The target is BppU N-terminal domain-containing protein, from Betaproteobacteria (possibly one domain of the full protein): MTTKAAAIIVSSQSNAANGTTRGTIDLRSADYGAHISMTITNGSTGPTDQCEGRVLVAYNDGATPAAAGAGADWKTIFVFSGGVDANAVTEMPFNVDAAIQHLEVEFTGNTGQAVTVEAVMTTLSA

The binder is a nanobody, and the first parent was this starting sequence: DVQLVESGGGLVQPGGSLRLSCAASESLSDIPGMAWYRQGPGEQRELVAVITLLDYTWYADSVKGRFTISRDNAKNMVYLLMSNLRPEDTAVYYCNRPNGRPWGQGTQVTVSS

Predicted structure:
């Protein structure tokens, strides 16, 4: 029997101008991988510099690694851009396999305006 | 900025196949993700397929099972293999970094009986 579970990596929230929003999720029990969907929504005034979403993965056993910390081996596997257009909505999906132990989504880079960011996932387990 | 040139489009019959190509000016080993988009007549550009640095993929429901995205890092090429083509696949197809700028000229695919 295959069980679907939904999880929030980054709840829908504002990323302030010059800010960074991160979410990290433990995938050690995601036996069949996961589907990831990420969204950047620009407001009625677009940012001066765009927000970028980044997906990083780690394979270490144990608790979720600290970003940049010793012993963590995060690899960036995907980057996408939210653009600068007013009211633009950018949605980016993909699937990952079960070998990944930890995943982080980072939204950063927008200047001049805040943008709304979200990252969610669906996992399949036996 | 990475320069990307699409090619391989053309006129095909329903049920036919085409392989689109995307030549990158920089090494794809350093580009974490690539995507194919399409824009039909009078439509907005829509995401068709995504491939990550580790070859994880995604496909729009309208093309799943018929289209395959792949990348050849040695040749700096991204491909979209389209099979069992339908008239509704008629569009200009673009490759790019996910929501990157600028967009190229694209390559026209026309599926007509």

Residues are numbered sequentially along each chain, and every structure and every effect on binding described here came from a computational model's predictions, not from measurement.

### I51L and R101E

The first variant carried two mutations, I51L in CDR2 and R101E in CDR3. Its predicted affinity increased relative to the parent, so both mutations were carried forward. The contacts explain little of this. I51 had only grazed the target's F78, and R101 had only grazed D85; neither L51 nor E101 kept a steady contact. Elsewhere, the backbone of the binder's P32 gained a hydrogen bond with the backbone of V79, which may have helped. The two mutations were not separated.

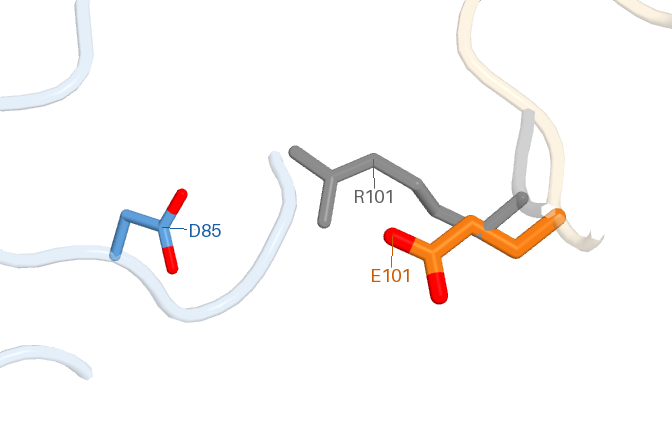
R101E, with the old side chain in gray, the new one in orange and the target's D85 in blue. These views use one predicted model apiece and draw its polar contacts as dashes; a bond that most other predictions lack is treated as absent in the text.

### Y56F and N99P

The next variant combined Y56F in CDR2 with N99P in CDR3. Its modelled interface deteriorated sharply, and the parent stayed in place. Y56 had lain against I77, N95, V96, D97 and I100 of the target and hydrogen-bonded to D97. F56 kept the packing but lost that bond. At position 99, the asparagine side chain had bonded to the backbone of S81 and rested on T90; P99 touched F80, S81 and T90 without any hydrogen bond. The neighboring P98 also lost its contact with F80. A likely factor is the loss of polar groups at both positions, though the pair cannot be untangled.

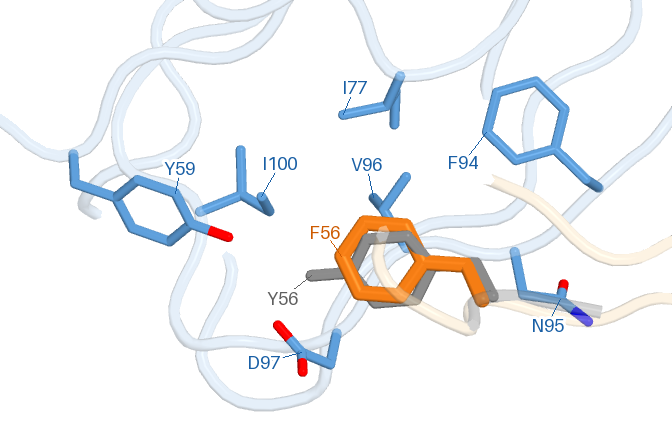
Y56F beside the target's Y59, I77, F94, N95, V96, D97 and I100.

### D30R and Y56F

Here Y56F was paired with D30R in CDR1. The variant was far inferior to the parent by the score, and neither mutation was kept. D30 had made no steady contact with the target, whereas Y56 had its broad packing surface and its hydrogen bond to D97. The model no longer placed the variant reliably, so no new contacts can be read from it. D30R did reverse a charge, which may have mattered, but the contacts do not show how.

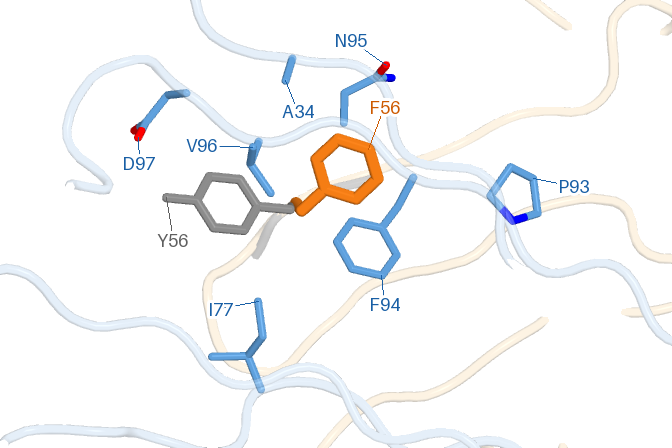
Y56F, with the variant laid onto the earlier design's pose, near the target's I77, F94, N95, V96 and D97.

### L54I and Y56F

This variant joined Y56F to L54I, two positions along in CDR2. It was expected to be a much weaker binder, and the parent was retained. L54 had rested against Y59 and I77 of the target, next to the area covered by Y56. No trustworthy arrangement emerged for either new side chain. Isoleucine is as greasy as leucine but differently branched, so its shape may have fitted less well; the pairing with Y56F leaves that open.

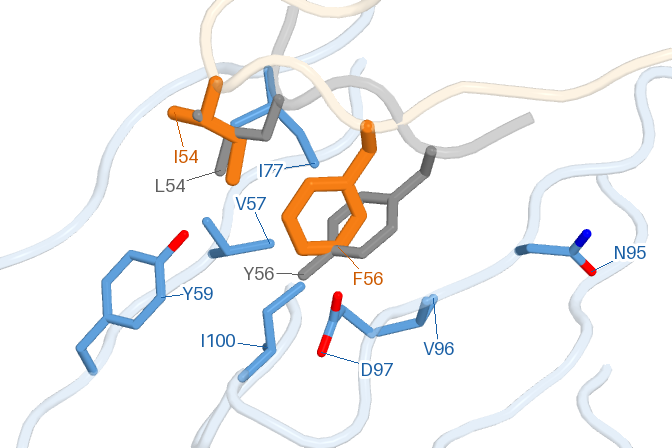
L54I and Y56F near the target's Y59, I77, N95, V96, D97 and I100.

### L53T and P98W

L53T in CDR2 was tested together with P98W in CDR3. Predicted affinity fell steeply, and the parent was unchanged. L53 had packed against I77 and paired with it backbone to backbone. P98 had sat among F78, F80 and M92, its backbone hydrogen-bonded to that of S81. The variant's placement was too uncertain to show what replaced these contacts. One plausible reason is size: tryptophan is much bulkier than the proline it replaced, and it may not have fitted.

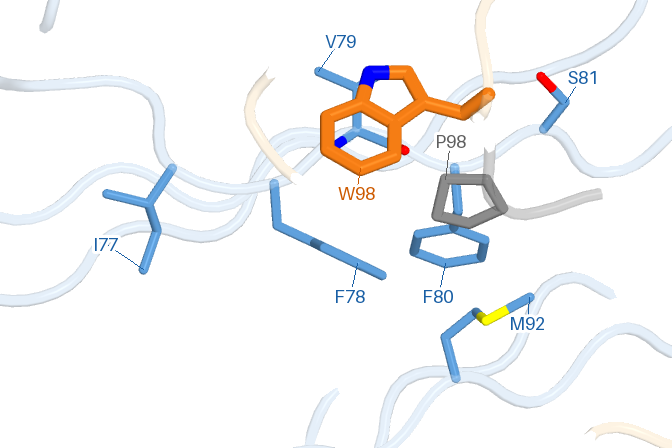
P98W, laid onto the earlier design's pose, with the target's F78, F80, S81 and M92.

### L53A and P98L

The same two positions were changed again, this time to L53A and P98L. Once more the modelled interface was much worse than the parent's, and neither mutation was carried forward. The contacts at stake were the same: L53 on I77, and P98 among F78, F80 and M92. The model offered no dependable pose for the variant. Alanine keeps the nonpolar character of leucine but has far less surface, so weaker packing on I77 may have contributed.

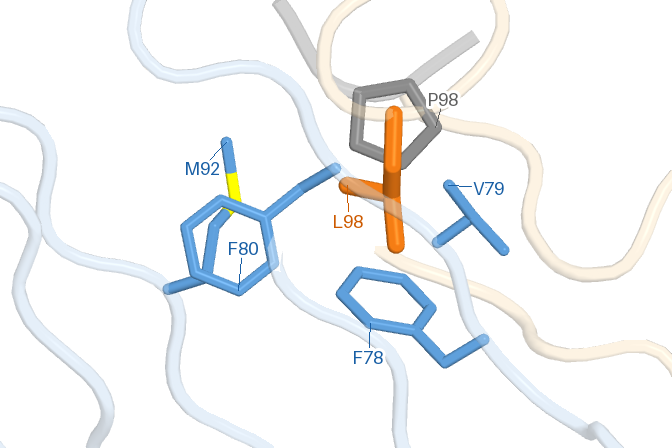
P98L, laid onto the earlier design's pose, with the target's F78, V79, F80 and M92.

### T52M and N99Y

This variant changed T52 to methionine in CDR2 and N99 to tyrosine in CDR3. It was predicted to bind far less well, and the parent remained. T52 was a small residue in contact with two target phenylalanines, F78 and F94. N99 used its side chain to reach the backbone of S81 and also packed on T90. Neither replacement could be positioned with confidence. Both new side chains are larger than the originals, and crowding is a reasonable suspicion.

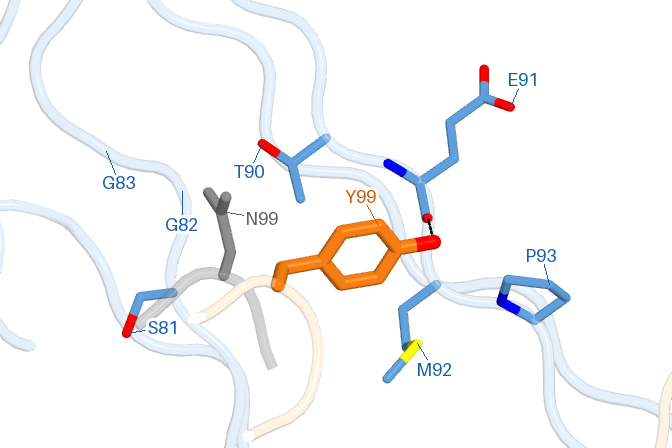
N99Y near the target's S81, G82, G83, T90 and M92.

### Y56R and T57P

Two adjacent CDR2 residues were mutated here, Y56R and T57P. The variant scored far below the parent and was set aside. Y56 had supplied an aromatic surface and a hydrogen bond to D97, while the backbone of T57 had bonded to N95. In the variant, the interface could not be resolved. Arginine's positive charge might have seemed suited to D97, but proline stiffens the backbone, which may have disturbed the pairing with N95.

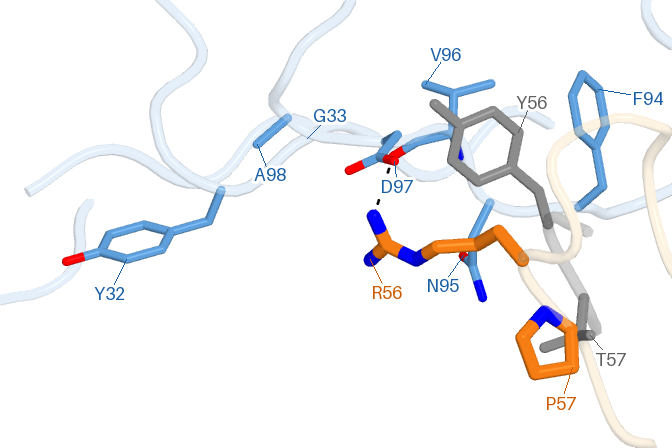
Y56R and T57P near the target's F94, N95, V96 and D97.

### T52I and Y56H

T52I and Y56H were introduced together in CDR2. The predicted affinity decreased by a large margin, leaving the parent as it was. T52 had touched F78 and F94; Y56 had covered the stretch from N95 to D97 as well as I77 and I100. The model reached no firm placement for the variant. Histidine is aromatic but smaller and more polar than tyrosine, so it may have covered this mixed patch less well.

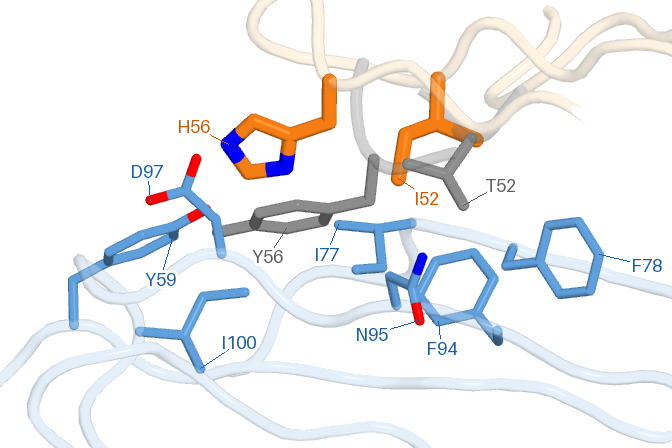
T52I and Y56H near the target's I77, F78, F94, N95, D97 and I100.

### Y56F and G100Y

Y56F returned, now paired with G100Y in CDR3. The modelled interface improved greatly, and this variant became the parent, carrying I51L, R101E, Y56F and G100Y. F56 gave up the hydrogen bond to D97 but kept all the earlier packing and added F94. G100 had made no steady contact; Y100 hydrogen-bonded to E52 and packed on E52, V79, F80 and S81. The framework residue L47 also gained contact with P93. Tyrosine's large aromatic ring and polar hydroxyl probably account for the new contacts at position 100, although neither mutation was tested alone.

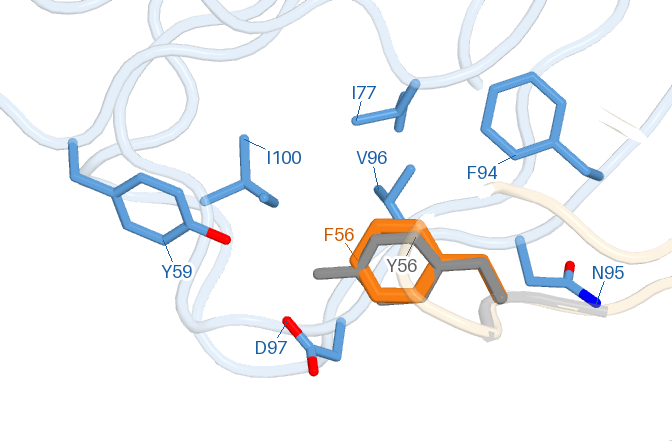
Y56F beside the target's I77, F94, N95, V96, D97 and I100.

### P98L and N99S

Two neighboring CDR3 residues changed in this variant, P98L and N99S. Against the new parent it was far inferior by the score, and neither was kept. P98 had packed on F78, F80 and M92. The side chain of N99 had hydrogen-bonded to T90 and to the backbone of S81. The variant had no reliable pose. Serine is polar, like asparagine, but shorter, and may not have reached the same partners.

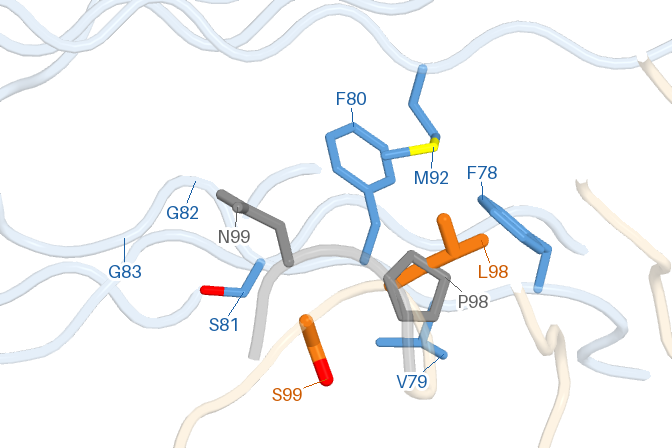
P98L and N99S, laid onto the earlier design's pose, with the target's F78, F80, S81 and M92.

### F56W and N99Q

This variant combined F56W in CDR2 with N99Q in CDR3. It was expected to be a weaker binder than the parent, by a clear but not extreme margin, and was not adopted. W56 stayed against I77, F94, V96, D97 and I100, gained L103 and lost N95. Q99 rested on S81 but lost both hydrogen bonds that N99 had made. Glutamine has the same amide group on a longer chain, so the altered reach may explain the lost bonds.

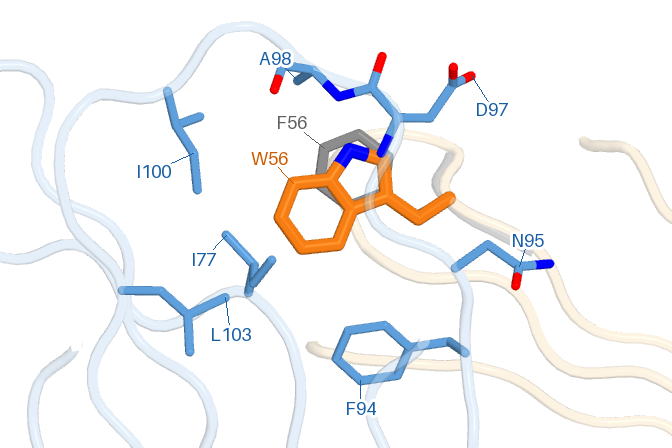
F56W near the target's I77, F94, N95, D97, I100 and L103.

### T52R and N99I

T52R in CDR2 was paired with N99I in CDR3. Predicted affinity dropped heavily, and the parent held. T52 had been in contact with F78 and F94, and N99 had bonded to S81 and T90. No new contacts could be assigned with confidence. Isoleucine has no polar side-chain group with which to replace the hydrogen bonds of N99, a probable part of the loss.

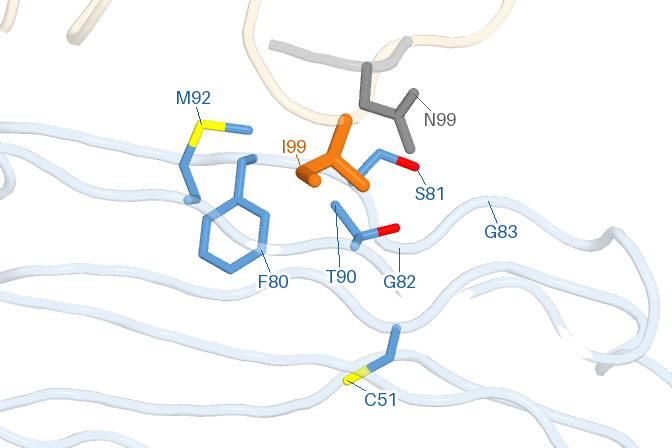
N99I, laid onto the earlier design's pose, with the target's F80, S81, T90 and M92.

### P32F and T52I

The mutations here were P32F in CDR1 and T52I in CDR2. The modelled interface deteriorated severely, so the parent did not change. P32 had packed on F78 and V79, with a backbone-to-backbone hydrogen bond to V79, and T52 had met F78 and F94. The variant could not be placed dependably. Both substitutions add nonpolar bulk close to F78, which may have been too much for the space available.

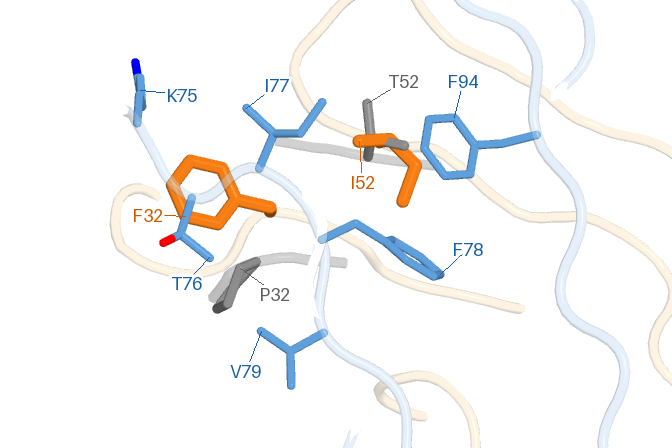
P32F and T52I, laid onto the earlier design's pose, with the target's F78, V79 and F94.

### L54S and Y100A

L54S in CDR2 was combined with Y100A in CDR3. The variant was predicted to be a far weaker binder, and both original residues stayed. L54 had packed on Y59 and I77, while Y100 had bonded to E52 and packed on E52, V79, F80 and S81. The new side chains had no trustworthy placement. Alanine has neither the ring nor the hydroxyl of tyrosine, so losing the contacts of Y100 is a likely contributor.

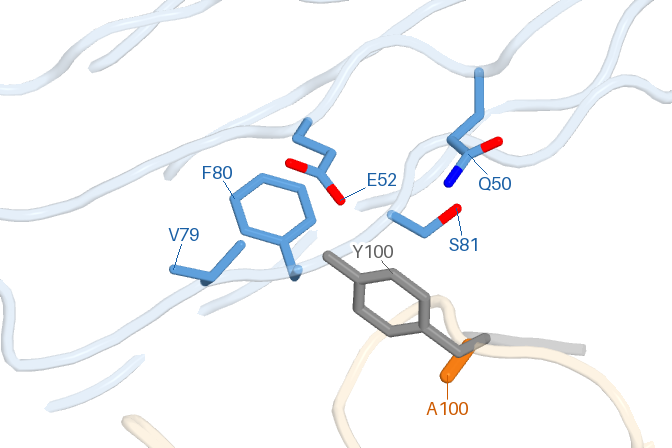
Y100A, laid onto the earlier design's pose, with the target's E52, V79, F80 and S81.

### L53V and W58M

Two CDR2 mutations, L53V and W58M, made up this variant. By the score it was inferior to the parent, though not drastically, and it was not carried forward. V53 kept the packing on I77 and the backbone pairing with it, and M58 still touched P93 and F94. The losses lay nearby: L47 let go of P93, and the backbone of T57 no longer bonded to N95. Replacing tryptophan's broad aromatic surface may have loosened this edge.

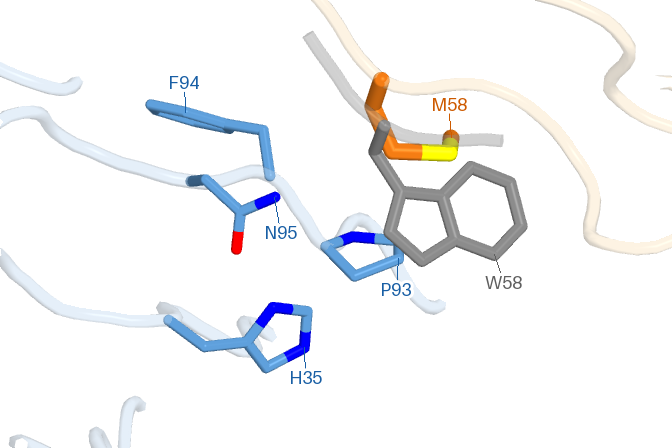
W58M near the target's H35, P93, F94 and N95.

### G33H and W58A

The last variant paired G33H in CDR1 with W58A in CDR2. Its predicted affinity was much lower than the parent's, and neither mutation was accepted. G33 had made only light contact with I77 and F78, whereas W58 had packed on P93 and F94. The variant's pose was not dependable. Alanine leaves little of tryptophan's surface, and the imidazole of H33 adds bulk where glycine had none; either could have contributed.

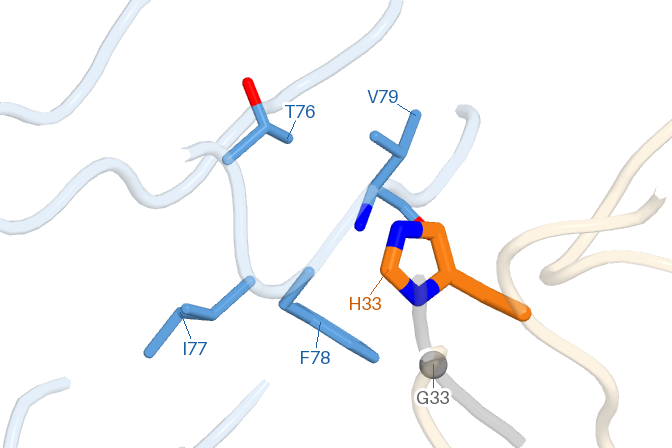
G33H near the target's I77, F78 and V79.

### The final design

The best design overall was the parent set by Y56F and G100Y, which also carried I51L and R101E. It was predicted to bind far better than the starting nanobody: DVQLVESGGGLVQPGGSLRLSCAASESLSDIPGMAWYRQGPGEQRELVAVLTLLDFTWYADSVKGRFTISRDNAKNMVYLLMSNLRPEDTAVYYCNRPNYEPWGQGTQVTVSS

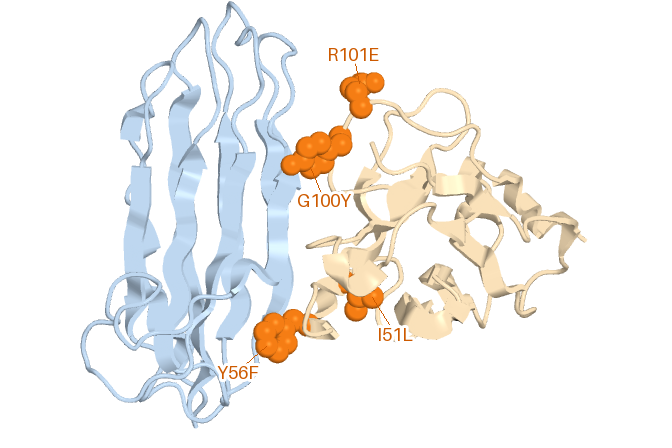
The whole final complex, with the target in pale blue, the binder in pale orange and the side chains that differ from the start as orange spheres.

### What this target wants from a binder

The predictions favored a largely nonpolar surface that follows the target's strands from I77 to S81 and from M92 to V96, with a few well-placed polar contacts. Most variants changed two positions at once, so these lessons are tendencies, not isolated effects.

In CDR2, position 56 favored a flat aromatic residue. Phenylalanine served in the best design, even without the tyrosine's bond to D97, but it also appeared in three poor pairs, so its benefit depended on context or on its partner. Arginine and histidine appeared only in much weaker variants. L53 and L54 suited I77 as nonpolar side chains; valine at 53 preserved the contacts, though its variant still scored lower. T52 was best left small, since methionine, isoleucine and arginine all came with large predicted losses. W58 favored its broad aromatic surface over P93 and F94, and T57 its backbone bonds to N95.

In CDR3, P98 suited the pocket formed by F78, F80 and M92, and neither tryptophan nor leucine replaced it well. N99 favored its own amide: proline, tyrosine, serine, glutamine and isoleucine all appeared in weaker variants. Position 100 favored tyrosine, which reached E52 and the strand beside it.

In CDR1, the predictions favored keeping P32 and the small G33. The things to avoid are added bulk near F78, lost polar contacts at position 99, and proline at 57. The benefit of L51 and E101 remains unexplained by their contacts.